Scientist: How does the starting design, an 80-residue minibinder, sit on its target, a CSD domain-containing protein from Bacillota?

The target sequence is: MGGSRKEDRATVEHGTVKWFDPVKGYGFIAGDNGKETFVHQSDILMRGFRHLETGERVSYRVKATEKGDKAIDVISE

The starting binder is: SYTKKDIKRMADELRRNGYSPKEAGEEMFNILMENIGGSAAKLVRHTTELVKETKDPYAKYVFIHLDREFEKYLLDIAKK

Co-folded model of the target and the binder:
Amino acid sequence: MGGSRKEDRATVEHGTVKWFDPVKGYGFIAGDNGKETFVHQSDILMRGFRHLETGERVSYRVKATEKGDKAIDVISE
Amino acid sequence: SYTKKDIKRMADELRRNGYSPKEAGEEMFNILMENIGGSAAKLVRHTTELVKETKDPYAKYVFIHLDREFEKYLLDIAKK
């Protein structure tokens, strides 16, 4: 199931990091569509570093969970 | 939505009503989340800043406990 488990119907979104706490490992992305979406460091696709900076441009997808939406596949642009 | 000043006032009121810092932090989380109206981003940032800048021991521990409640909530989203 490895290569085909992606949620291909989720659209790629773009936004700007509102803030990210590198100690706690989470933050929020202000989407270009006006929605603020939670991001955890485990969903950041970067080798060696899994944190973001305020004002950084990112691409991401939105995944709904029972507790709320989160950003996944977060890539620094 | 709630400002830092509002959050401080809420802590003071719970103190006057006999809440421990832990109880106050937990109750404040419930109140804030019930009335949030949007994402938690501002409340979490305000709480983190209040933990850092507050010197009064009671209030500081209230905000530490509130911060822990937000962290538990957000990390639960991260798991799923």

Colleague: Every structure and binding outcome here is a model's prediction, with no experimental measurement behind it. The binder lays its third and fourth helices across the target's strands. On helix 3, Ala41, Val44 and Arg45 meet target Trp19. On helix 4, Leu74 rests against target Tyr26, Phe28 and Phe38, while Ile77 and Ala78 also touch Phe38. The binder's Asp67 and Asp76 form salt bridges with the target's loop residues Lys24 and Lys67, respectively.

Scientist: What does glutamate in place of the binder's Ile77 do?

Colleague: It is predicted to weaken binding. Isoleucine fits against target Phe38, Lys67, Gly68 and Lys70, whereas the mutant cannot be placed reliably. Despite the nearby lysines, this spot probably suits a hydrocarbon side chain better than a charge.

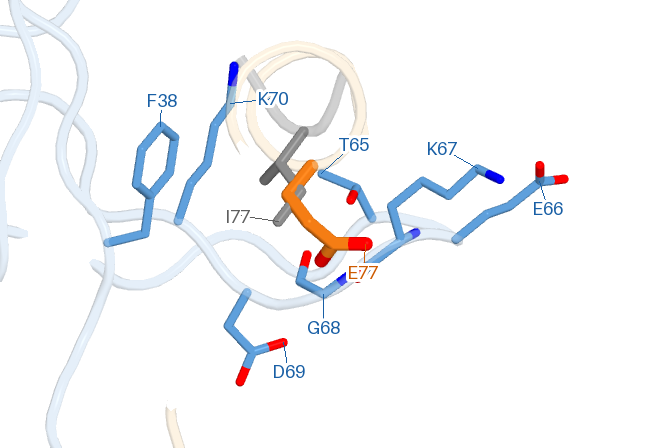
Glutamate (orange) in place of Ile77 (gray), overlaid on the earlier pose, with target residues including Phe38, Lys67 and Lys70 in blue. Only one of the repeated predictions is pictured each time, with dashes for its possible hydrogen bonds; the discussion ignores those that don't recur across predictions.

Scientist: And lysine in place of Arg45, with histidine in place of Leu75?

Colleague: That mutant is less likely to bind, by the model. Arg45 lies against target Trp19 and Leu75 against target Tyr26, and with both replaced the pose is uncertain. Either mutation could be responsible.

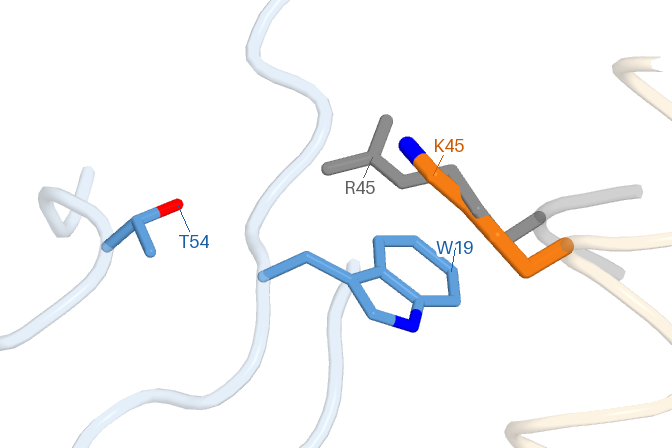
Lysine in place of Arg45, with target Trp19 and Thr54.

Scientist: How about phenylalanine in place of Val44 and valine in place of Ala78?

Colleague: Together they are expected to reduce affinity. Val44 touches target Trp19, while Ala78 meets target Phe38 and His40 and makes a backbone hydrogen bond to Lys70. No dependable arrangement emerges for the mutant, perhaps because one or both larger side chains crowd the interface.

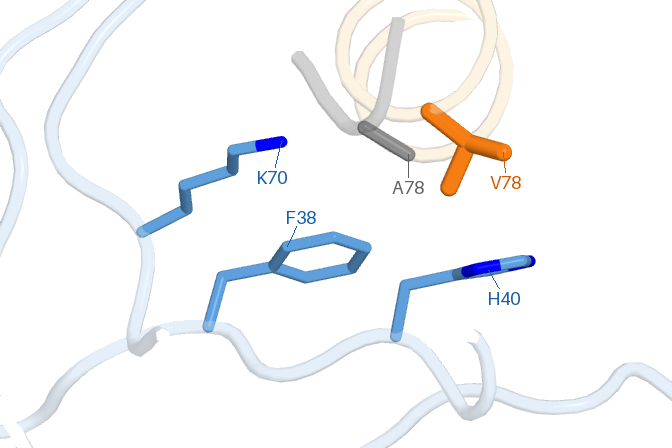
Valine in place of Ala78, with target Phe38, His40 and Lys70.

Scientist: What happens with proline in place of Asp67?

Colleague: The prediction is impaired binding. Aspartate pairs with target Lys24, and the mutant has no clear position on the target. Proline removes the charge and, lacking a backbone amide hydrogen, may also disturb helix 4.

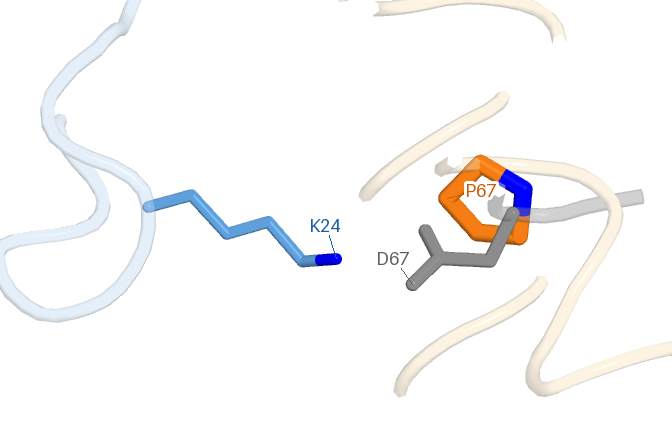
Proline in place of Asp67, overlaid on the earlier pose, with target Lys24.

Scientist: And tryptophan in place of Ser39?

Colleague: Predicted binding is about the same. This loop serine hydrogen-bonds to target Glu36, while tryptophan finds no lasting partner, which suggests that the bond is dispensable. The mutation is not kept.

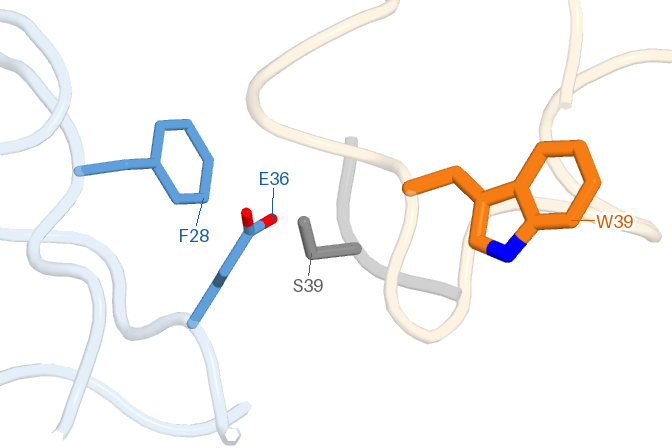
Tryptophan in place of Ser39, with target Phe28 and Glu36.

Scientist: What about glutamate in place of Asp67, plus leucine in place of Glu71?

Colleague: The pair is predicted to weaken binding. The original residues contact target Lys24 and Tyr26, respectively, but the mutant's placement is unresolved. Lengthening one acid and removing the other might upset the pairing with Lys24, though their effects cannot be separated.

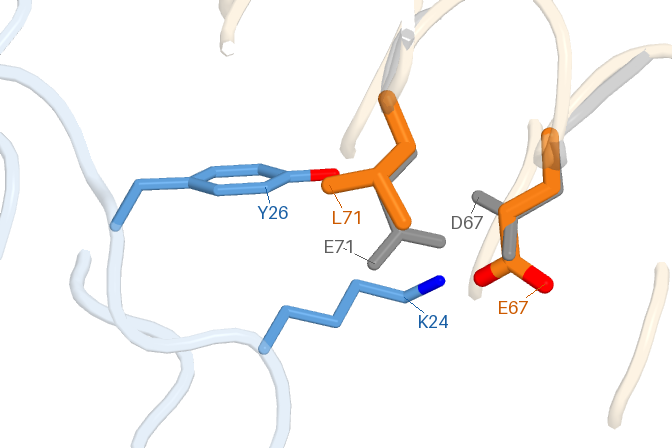
Glutamate in place of Asp67 and leucine in place of Glu71, overlaid on the earlier pose, with target Lys24 and Tyr26.

Scientist: Suppose there is isoleucine in place of Ala41 and asparagine in place of Ala78?

Colleague: By the model, binding becomes less likely. Ala41 touches target Phe28 and makes a backbone hydrogen bond to Trp19, while Ala78 sits against target Phe38 and His40. Extra bulk at either site could explain why the mutant lacks a convincing pose.

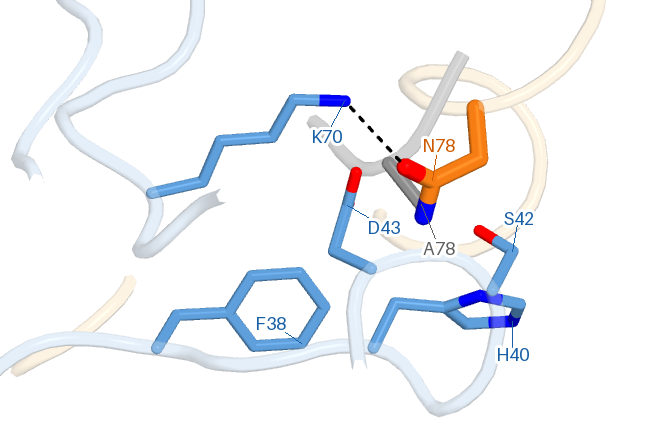
Asparagine in place of Ala78, with target residues including Phe38, His40 and Lys70.

Scientist: How does methionine in place of Ile77 fare?

Colleague: It is expected to reduce affinity. Isoleucine's fit between target Phe38 and the Lys67 loop gives way to an uncertain pose. Methionine is also hydrophobic, so isoleucine's compact, branched shape probably matters too.

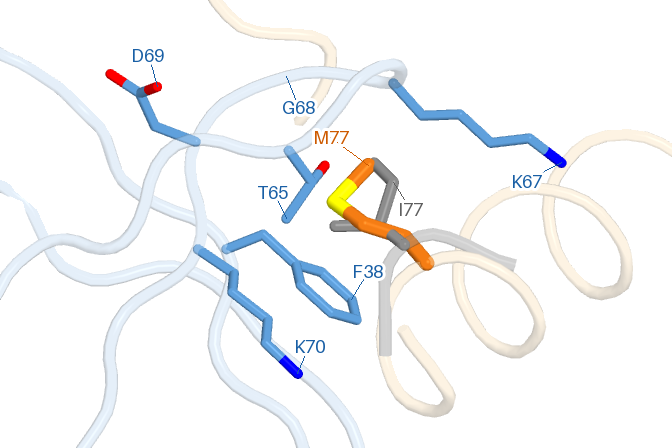
Methionine in place of Ile77, with target residues including Phe38, Lys67 and Gly68.

Scientist: And isoleucine in place of Ala41 by itself?

Colleague: That alone is predicted to impair binding. The model cannot settle where the mutant sits. Alanine brings the binder's backbone close enough to bond with target Trp19, and a branched side chain may prevent that approach.

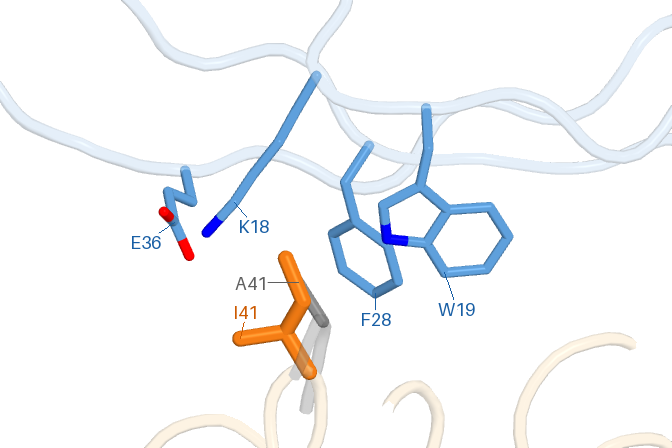
Isoleucine in place of Ala41, with target Lys18, Trp19, Phe28 and Glu36.

Scientist: What about phenylalanine in place of Ala41?

Colleague: Weaker binding is predicted. A ring could in principle stack with alanine's neighbours, target Trp19 and Phe28, but no reliable complex appears. There seems to be too little room.

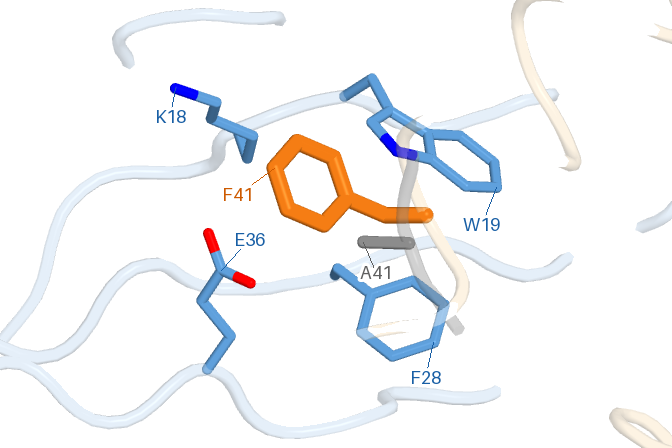
Phenylalanine in place of Ala41, with target Lys18, Trp19, Phe28 and Glu36.

Scientist: And lysine in place of Ala41, alongside tryptophan in place of Arg45?

Colleague: This mutant is less likely to bind, by the model, so the starting sequence remains the best design so far. Both original residues contact target Trp19, and their replacements leave the pose in doubt. Crowding at position 41 would fit, although the new tryptophan may contribute.

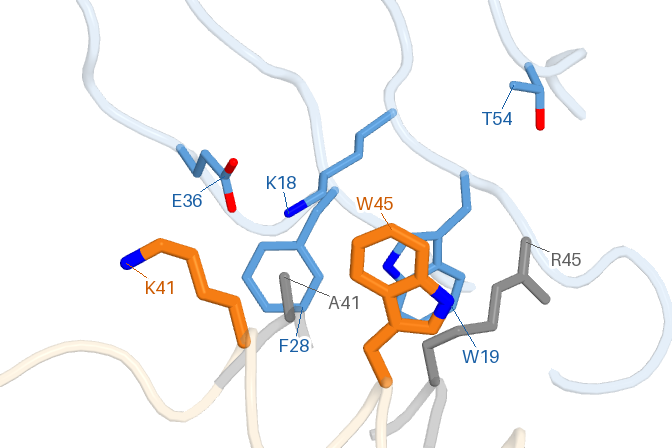
Lysine in place of Ala41 and tryptophan in place of Arg45, with target residues including Trp19, Phe28 and Glu36.

Scientist: What does glutamine in place of Lys80 do?

Colleague: It is predicted to strengthen binding greatly, and this becomes the best design so far. Both residues touch target Thr65 and make a backbone hydrogen bond to Lys63, so the contacts do not explain the gain. Removing a positive charge may ease repulsion from this lysine-rich part of the target.

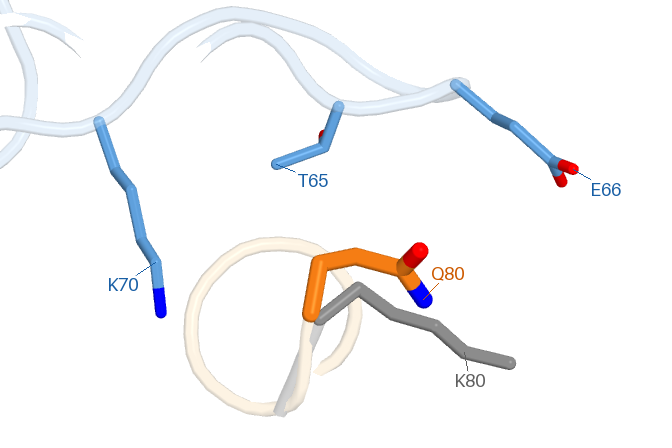
Glutamine in place of Lys80, with target Thr65, Glu66 and Lys70.

Scientist: With Gln80 kept, what about histidine in place of Leu75?

Colleague: Affinity is expected to fall sharply. Leucine rests on target Tyr26, whereas the more polar histidine only grazes Tyr26 and His40. The binder's Gln80 gains a hydrogen bond to the backbone of target Glu66, but its Ala41 loses contact with target Lys18 and the backbone bond to Trp19. Leucine may therefore help seat both helices.

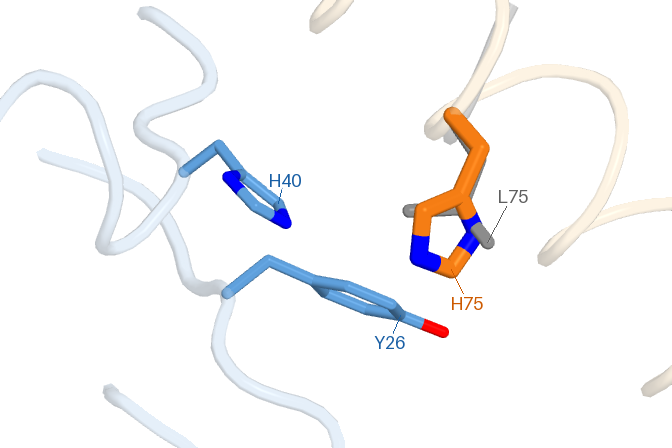
Histidine in place of Leu75, with target Tyr26 and His40.

Scientist: And aspartate in place of Glu71?

Colleague: It is predicted to improve binding and is carried forward. Glutamate simply leans on target Tyr26, while aspartate hydrogen-bonds to it and forms a salt bridge with target Lys24. The binder's Ala40 also gains contact with target Phe28. The shorter side chain seems to position the same charge better.

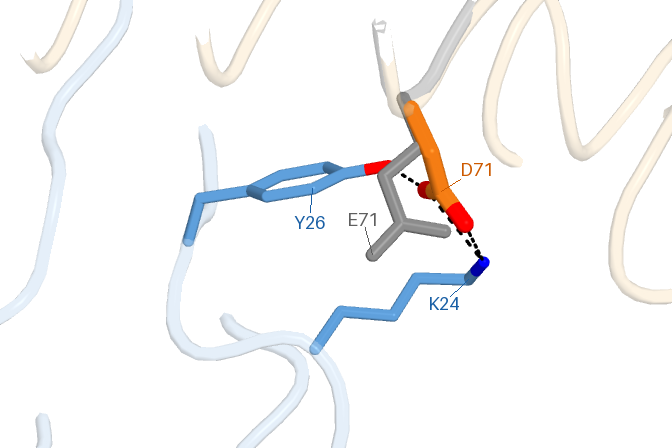
Aspartate in place of Glu71, with target Lys24 and Tyr26.

Scientist: How about aspartate in place of Lys42?

Colleague: Expected affinity hardly changes, so Lys42 stays. Lysine has no consistent target contact, while aspartate forms a salt bridge with target Lys18. The new pairing may only just repay the cost of displacing water from the charges.

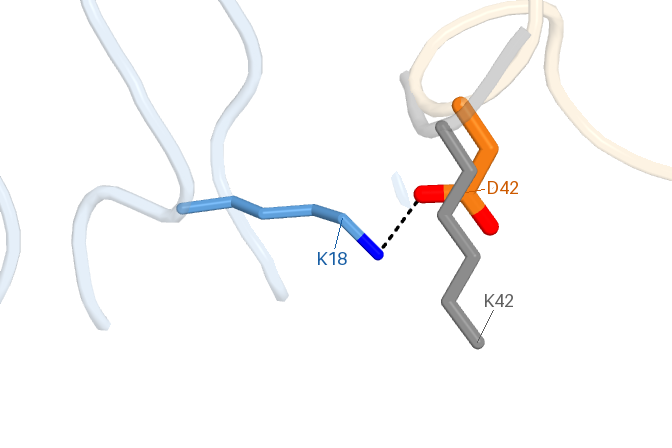
Aspartate in place of Lys42, with target Lys18.

Scientist: What comes of leucine in place of Ala40, with glutamate in place of Tyr61?

Colleague: The pair is expected to enhance affinity, and both join the best design so far. Like alanine, leucine touches target Phe28 and makes a backbone hydrogen bond to Glu36. Neither residue at position 61 keeps contact with the target. Leucine may cover more of the ring, and glutamate may complement the target's lysines from a distance, but neither can be credited alone.

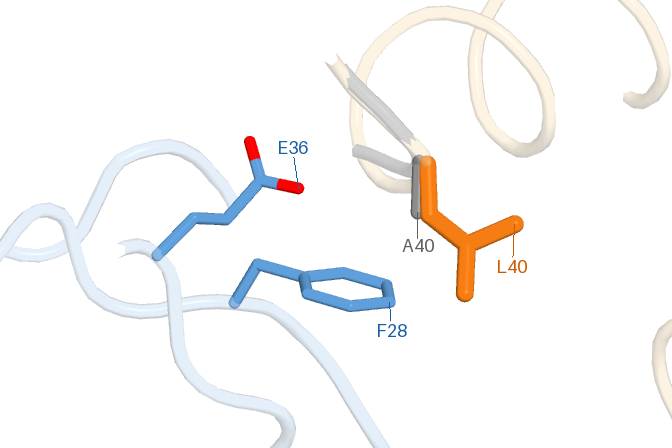
Leucine in place of Ala40, with target Phe28 and Glu36.

Scientist: And tyrosine in place of Ile77?

Colleague: The model makes that mutant less likely to bind. Tyrosine keeps the contacts with target Phe38, Lys67 and Gly68, but trades Lys70 for Asp69, bonding to its backbone. The binder's Tyr73 also loses its hydrogen bond to the backbone of target Lys67. The large ring probably fits less well than isoleucine.

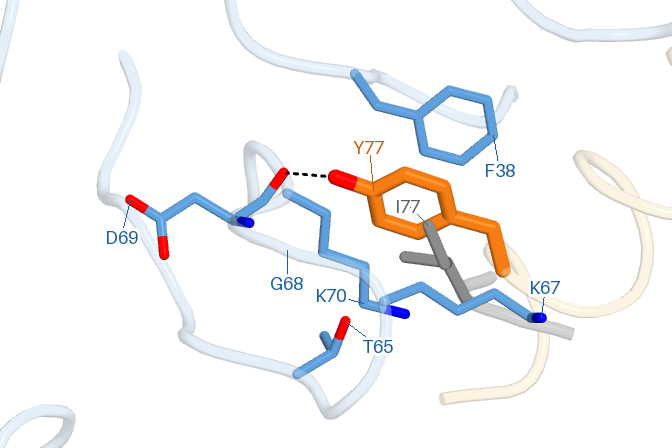
Tyrosine in place of Ile77, with target residues including Phe38, Lys67, Asp69 and Lys70.

Scientist: What about alanine in place of Asp67?

Colleague: It is predicted to weaken binding. The salt bridge to target Lys24 disappears, and target Tyr26 loses the binder's Leu75 while gaining its Val44. Since alanine suits a helix, the missing charge is the likely cause.

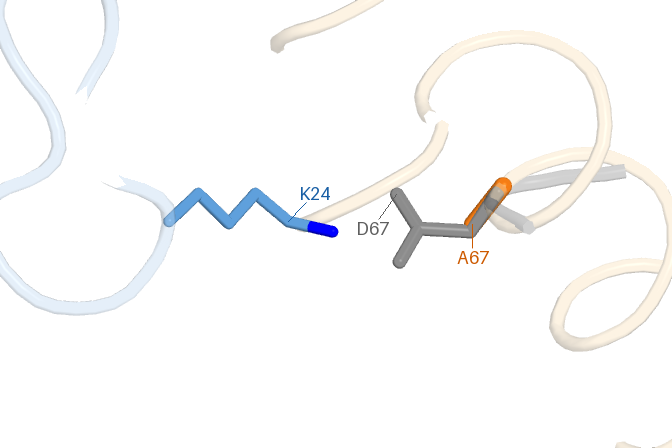
Alanine in place of Asp67, with target Lys24.

Scientist: And arginine in place of Leu74?

Colleague: That is predicted to impair binding severely. Leucine spans target Tyr26, Phe28 and Phe38, and with arginine no trustworthy pose remains. Burying a long, charged side chain at the centre of this aromatic patch is probably too costly.

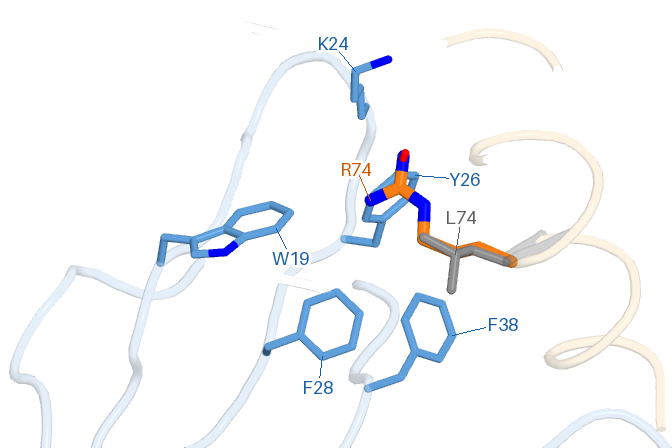
Arginine in place of Leu74, overlaid on the earlier pose, with target residues including Tyr26, Phe28 and Phe38.

Scientist: Which design is best overall?

Colleague: The one combining Leu40, Glu61, Asp71 and Gln80. It is predicted to bind far better than the start, and the model is confident of its interface.

Its sequence is: SYTKKDIKRMADELRRNGYSPKEAGEEMFNILMENIGGSLAKLVRHTTELVKETKDPYAKEVFIHLDREFDKYLLDIAKQ

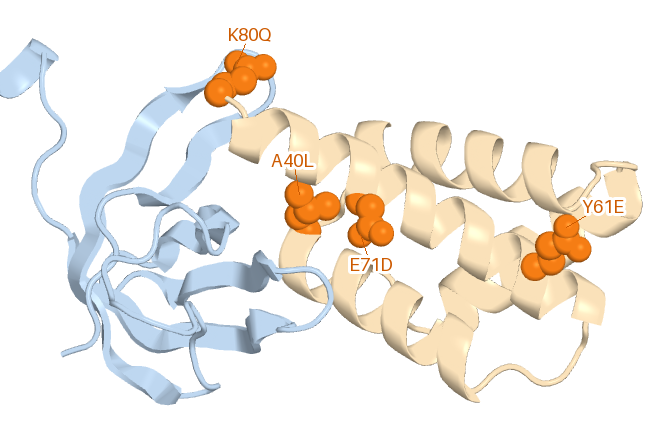
The whole final complex, with the target pale blue, the binder pale orange and the side chains that differ from the start as orange spheres.

Scientist: So what does this target want from a binder?

Colleague: The predictions favor closely fitted hydrophobic side chains over the target's aromatic face: Leu74 in the middle, Leu75 on target Tyr26 and Ile77 beside target Phe38. They favor a small alanine at binder position 41, close to target Trp19. Leu40, Val44, Arg45 and Ala78 also line the interface, though the evidence for each comes only from paired mutations.

Around that core, they favor aspartates at binder positions 67 and 71 to meet target Lys24, and neutral glutamine over lysine at 80. The things to avoid are bulk at 41, loss of the acid at 67, charged or polar replacements at 74, 75 and 77, and even a flexible methionine at 77.